The target was a DUF2147 domain-containing protein from Sphingobacteriaceae.

Target sequence: MRIKLFLFLVSLFVFTAKGYSVTQSDAIIGNWMSVRGNVKVRVYREGEEYKAKVLWFKDTDDKTKPMNTRTDENNPDPKLRQRKLIGLQVLSELKYNPKSKRWEGGKIYDAKTGKTWSSVAYFGKSGLLNVKGFWQFEFIGKTMVFNRSD

Starting binder sequence: DTDDPDELAAIERERARRLNALLDALIAEFAAIGSPEAKELVAELEEMKAEFLDFWYTPNFDGETPDQ

All structures and binding effects here were predicted rather than measured, and experiments might show something different.

The first variant, F52I/F61V/E64N, was expected to be a weaker binder than the starting design. Ile52 still lay against the target's Trp135 and Ile140, as Phe52 had. The binder's Phe61, however, had filled a hydrophobic patch of target Val39, Val54, Val90 and Met144, where the shorter valine made no stable contact. Asn64 gave up the salt bridge to target Arg36, and the binder shifted position. Either loss could have contributed.

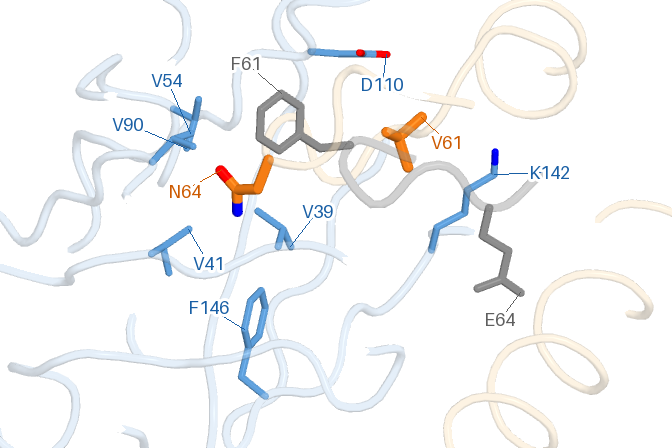
E64N and F61V near target Val39, Val54 and Val90, with the old binder laid onto the new pose; old side chains are gray, new ones orange and target residues blue. The close-ups each come from a single predicted structure, whose polar contacts are dashed; the text goes by what most predictions agree on, which may be fewer bonds.

N60D, also made on the starting design, was expected to bind about equally well. Asn60 had rested on the target's Lys142 and Met144, and the similarly sized aspartate kept only Met144. Its new negative charge formed no salt bridge with the lysine.

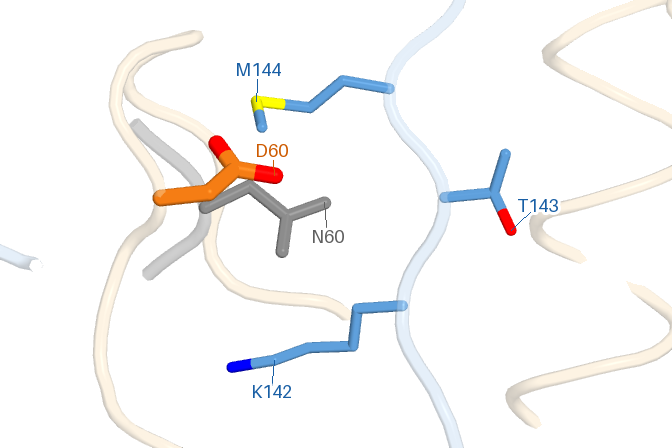
N60D beside target Lys142, Thr143 and Met144.

With A16M/L19A/F55M, the prediction was a weaker binder. The binder's Phe55, on the second helix, had sat among target Trp117, Gly133, Phe134, Trp135, Gly141 and Lys142. Methionine retained Trp117, Phe134 and Lys142, probably covering this aromatic surface less well than a flat ring. On the first helix, Ala19 hardly reached target Ile140, which leucine had packed against. Met16 found Lys142, but that did not make up the difference.

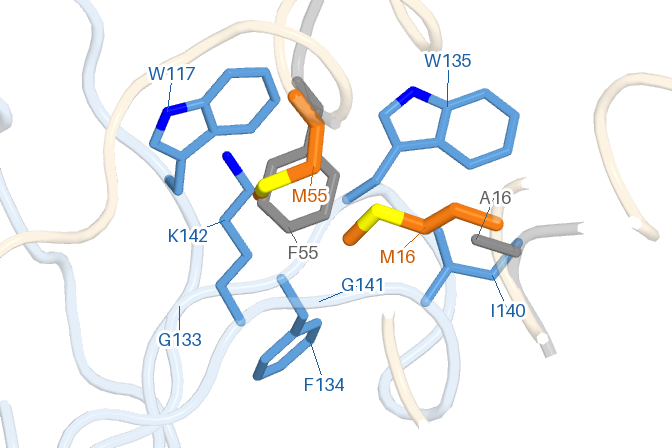
F55M and A16M with target Trp117, Phe134, Trp135 and Lys142.

T58S left the expected binding essentially unchanged. Serine lacks threonine's methyl group and lost the packing against target Asp110, while the backbone hydrogen bond to Lys142 survived. That packing seemed to matter little.

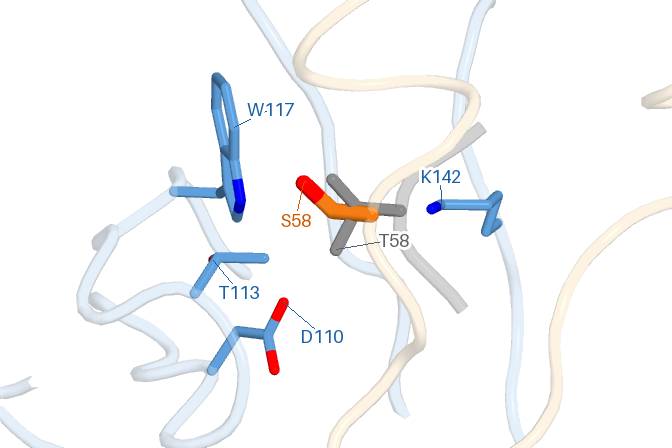
T58S near target Asp110 and Lys142.

E12Y was expected to be a much weaker binder. From the first helix, Glu12 had lain along the target strand at Gly141, Lys142 and Thr143, hydrogen bonding to both the backbone and the side chain of Thr143. A carboxylate suits such a site because it can accept hydrogen bonds through either oxygen, and the bulky tyrosine presumably could not reproduce that fit. The variant could not be placed reliably on the target.

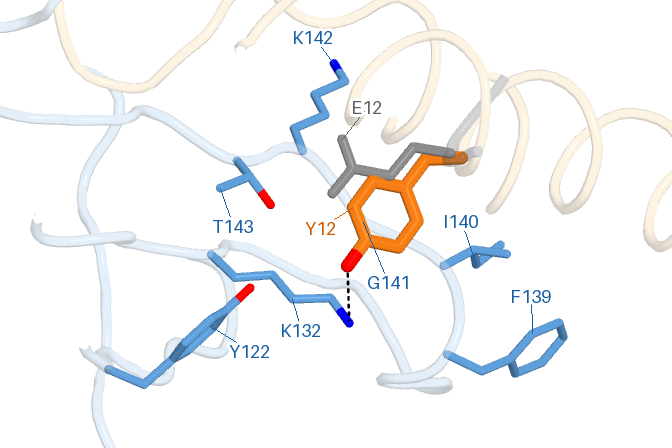
E12Y with target Lys132, Gly141, Lys142 and Thr143.

For E12I/E51Y, too, the expectation was a far weaker binder, and no dependable binding position emerged. Isoleucine has no polar side-chain atoms to offer the target's Thr143. The binder's Glu51 had packed against target Trp135, but the effect of tyrosine there could not be separated from the loss of Glu12.

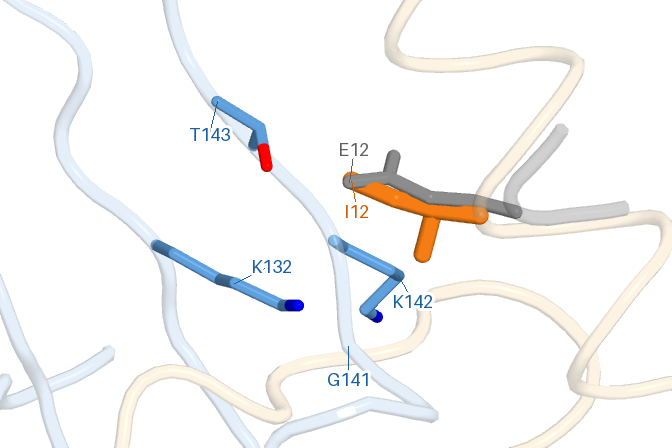
E12I near target Gly141, Lys142 and Thr143, with the variant laid onto the earlier design's pose.

D1N/F55A/N60P was expected to make a weaker binder. Ala55 still touched the target's Trp117 and Trp135 but lost the rest of the ring's contacts and the backbone hydrogen bond to Lys142. Asn1 lost the backbone pairing with target Lys125, and Pro60 kept Lys142 but left Met144. The binder moved, and its Thr58 also let go of the target. Removing the ring was a plausible cause, though it was not tested alone.

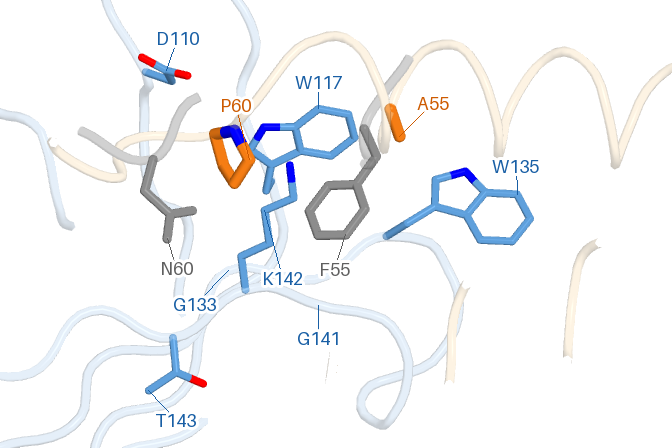
F55A and N60P with target Trp117, Trp135 and Lys142.

T2E made no appreciable difference to expected binding. Thr2 had formed a backbone hydrogen bond to target Asn130, whereas glutamate only grazed Asn130 and Lys125. This position near the binder's N-terminus appeared to contribute little.

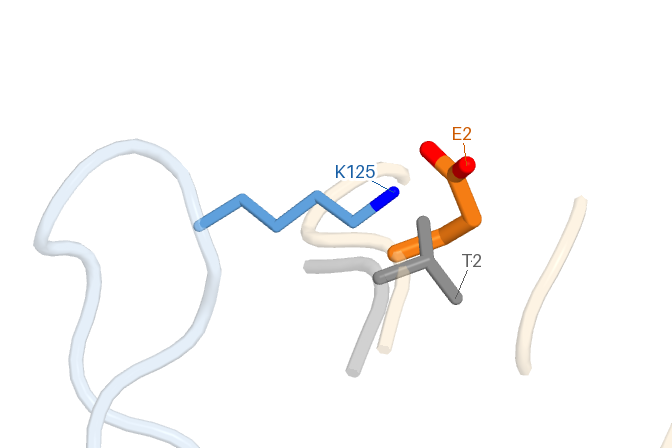
T2E next to target Lys125.

A weaker binder was predicted for F55H/D62E. Histidine stayed against the target's Trp117 and Trp135, but its smaller, more polar ring lost the stretch from Gly141 to Lys142, along with Gly133 and Phe134. The binder's Asp62 had formed a salt bridge with target Arg36 and a backbone hydrogen bond to Asn38. The longer glutamate kept only the packing on Met144, and the binder's Glu64 lost Arg36 as well.

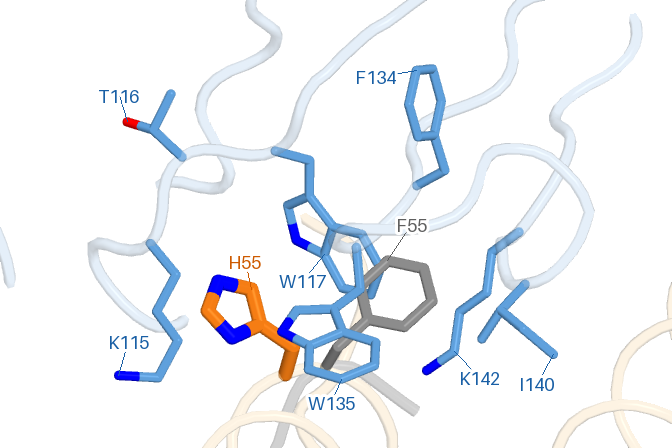
F55H among target Trp117, Phe134, Trp135 and Lys142.

D1I/P5F/E12L was expected to be a much weaker binder and had no reliable placement. Asp1 had paired with the backbone of target Lys125, and Pro5 had rested on Val35 and Val145. Leucine is close to glutamate in size but cannot hydrogen bond to Thr143 through its side chain. That may have sufficed, although the other swaps could have added to the effect.

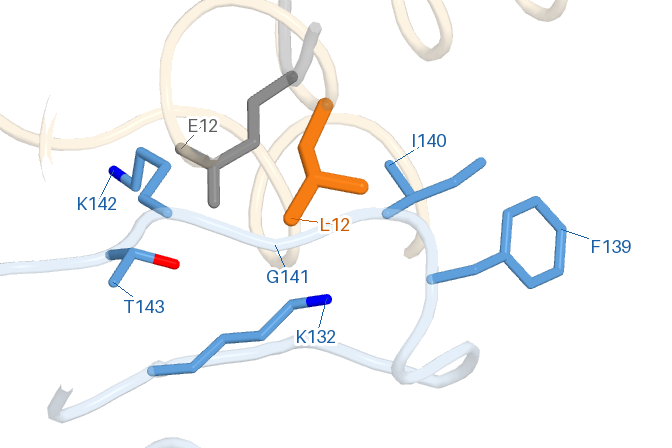
E12L near target Gly141, Lys142 and Thr143, with the variant laid onto the earlier design's pose.

R15E/E51P came out as a weaker binder in the predictions. The binder's Arg15 had sat near the like charge of target Lys132, but it had also packed on Phe139 and hydrogen bonded to its backbone. Glutamate removed the repulsion, yet cannot donate that bond and scarcely touched Phe139. Pro51 contacted target Trp117 and Trp135, though proline may have strained the second helix. The binder shifted, and its Met48 came away from Trp135.

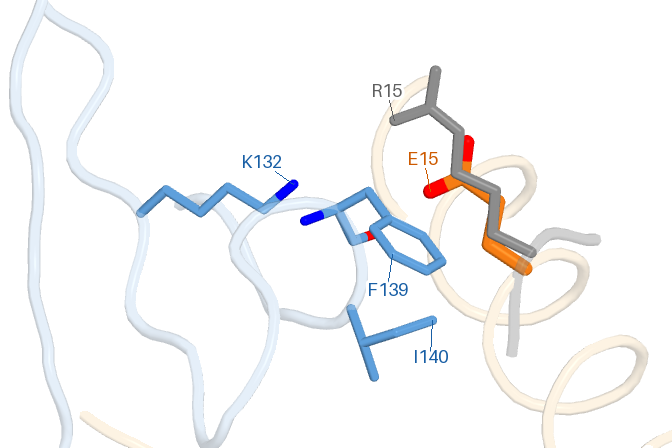
R15E with target Lys132, Phe139 and Ile140.

E12S/F55I/D62N was expected to bind far more weakly, and its position on the target was uncertain. Serine is polar but probably too short to replace Glu12 at target Thr143. Isoleucine removed the ring that had lain against target Trp117 and Trp135, and asparagine removed the charge that had paired with Arg36. No single swap could be held responsible.

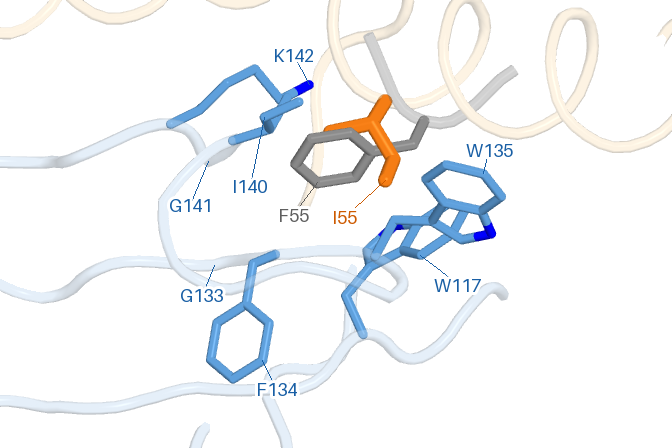
F55I near target Trp117, Phe134 and Trp135, with the variant laid onto the earlier design's pose.

The prediction for E12A/F61M was also a much weaker binder with no trustworthy placement. Alanine removed the side-chain hydrogen bonds to target Thr143, as the other replacements of Glu12 presumably had. This left open whether methionine could stand in for Phe61 on the target's valine-rich patch.

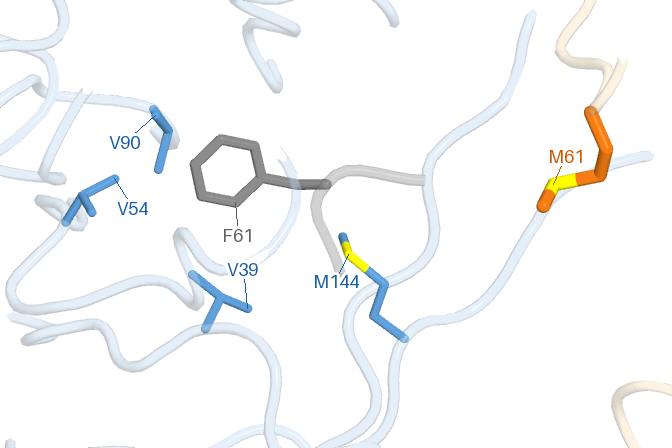
F61M with target Val39, Val54, Val90 and Met144, with the variant laid onto the earlier design's pose.

P59F was expected to be a stronger binder and became the best design so far. Pro59, in the loop after the second helix, had only brushed target Asp110. Phenylalanine reached Ile108, Asp110, Trp117, Gly133, Lys142 and Met144, and its backbone hydrogen bonded to Lys142. The binder's Phe55 and Thr58 lost their backbone bonds to that lysine, while Asn60 gained one to target Lys112. Filling this largely hydrophobic site probably outweighed the losses.

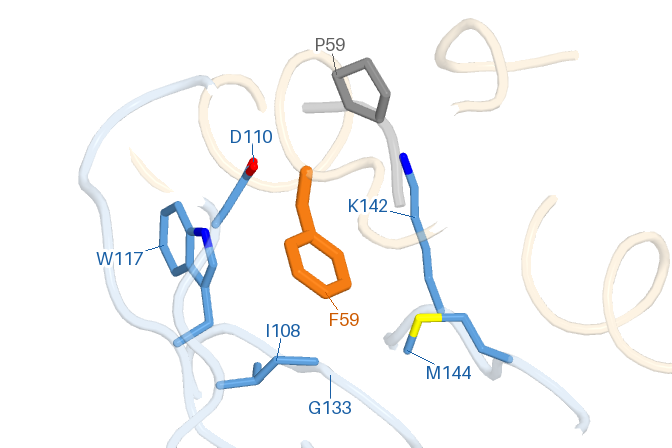
P59F among target Ile108, Asp110, Trp117, Gly133, Lys142 and Met144.

Adding E64K to the P59F design was expected to give a far weaker binder. By then Glu64 only skimmed target Arg36, and lysine found no lasting contact, so the direct contacts did not explain the size of the drop. A positive charge near Arg36 may have unsettled the loop: the binder's Phe59 lost target Ile108 and Asp110, and its Trp56 lost a backbone hydrogen bond to Lys142.

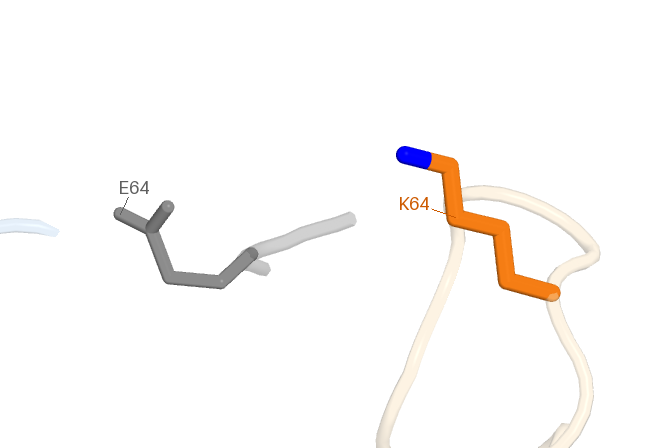
E64K, with the old binder laid onto the new pose and no target residue close enough to be drawn.

L19F/E64D, also built on P59F, was expected to be a stronger binder and took over as the best design so far. Leu19 had packed only on target Ile140, whereas phenylalanine extended to Trp135 and Phe137. Asp64 kept the negative charge and lightly touched target Asn38, and the binder's Asn60 gained a backbone hydrogen bond to Asp110. The added aromatic packing was the likelier source of the gain, but neither swap was tested alone.

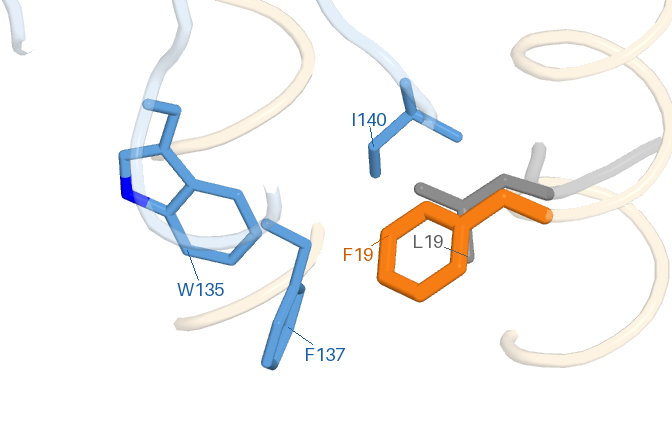
L19F with target Trp135, Phe137 and Ile140.

On that background, R15N/N60D/D62M yielded what was expected to be a stronger binder, and all three swaps were carried forward. Asn15 kept the hydrogen bond to the backbone of target Phe139 and packed on that residue, without placing a positive charge near Lys132. Asp60 formed a salt bridge with target Lys112. Met62 traded aspartate's contacts around Ser34, Arg36 and Asn38 for hydrophobic packing on target Val39, Val54 and Phe57. Any of these could have helped.

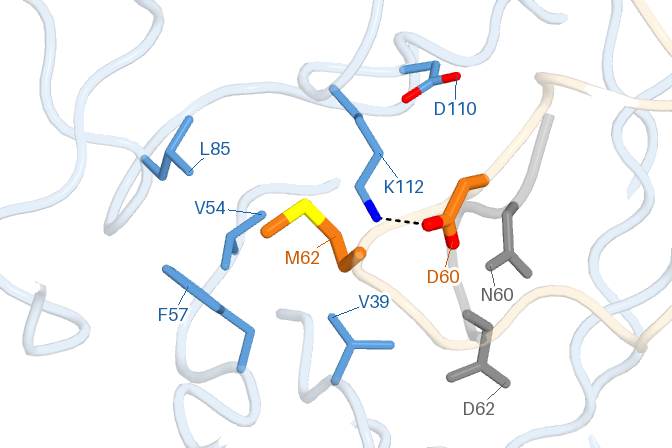
D62M and N60D with target Val39, Val54, Phe57, Asp110 and Lys112, with the old binder laid onto the new pose.

D60G was expected to bind about as well as the best design so far and was not kept. Glycine lost the salt bridge to target Lys112 but preserved the backbone hydrogen bond to Asp110. The loop adjusted, with the binder's Phe61 leaving target Val39 and Val90 for Val131 and Lys142. The salt bridge thus seemed dispensable, which suggested that the previous gain owed more to Asn15 or Met62.

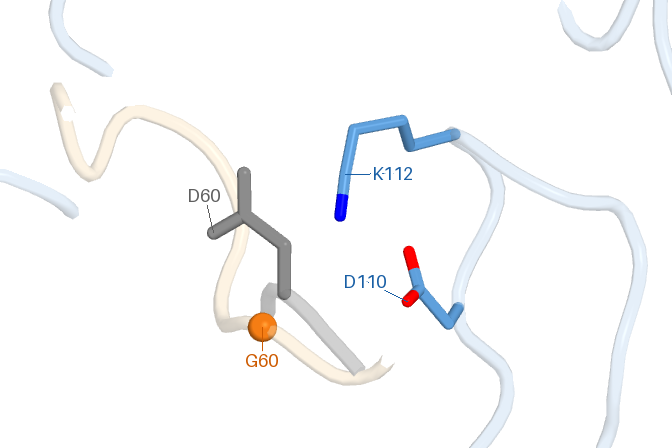
D60G beside target Asp110 and Lys112.

The best design overall carried R15N/L19F/P59F/N60D/D62M/E64D. It was expected to be a much stronger binder than the starting design, and its interface was predicted with confidence.

Final binder sequence: DTDDPDELAAIERENARRFNALLDALIAEFAAIGSPEAKELVAELEEMKAEFLDFWYTFDFMGDTPDQ

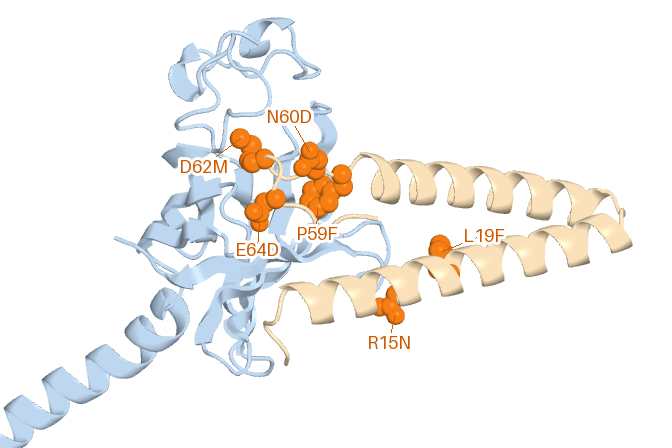
The final complex, with the target in pale blue, the binder in pale orange and the side chains that differ from the start as orange spheres.

The predictions favored a binder that combined a polar anchor with broad hydrophobic coverage. The anchor was Glu12, hydrogen bonded to target Thr143, and every variant lacking it was expected to be far weaker. The coverage came from phenylalanines: binder position 59 against target Ile108, Trp117 and Met144, position 55 against Trp117, Phe134 and Trp135, position 19 against Trp135, Phe137 and Ile140, and position 61 against Val39 and Val90. Of these, only Phe59 was tested alone.

The favored design also had a neutral hydrogen bond donor at binder position 15 for the backbone of target Phe139, and methionine at 62 on target Val39, Val54 and Phe57. Position 64 was acidic, and its aspartate ended up hydrogen bonded to target Ser34 and Asn38. Binder positions 2, 58 and 60 tolerated the single swaps tried. The predictions argued against replacing Glu12 or putting lysine at 64 and, less firmly because those swaps came in groups, against smaller side chains at 19, 55 and 61, glutamate at 15 or proline at 51.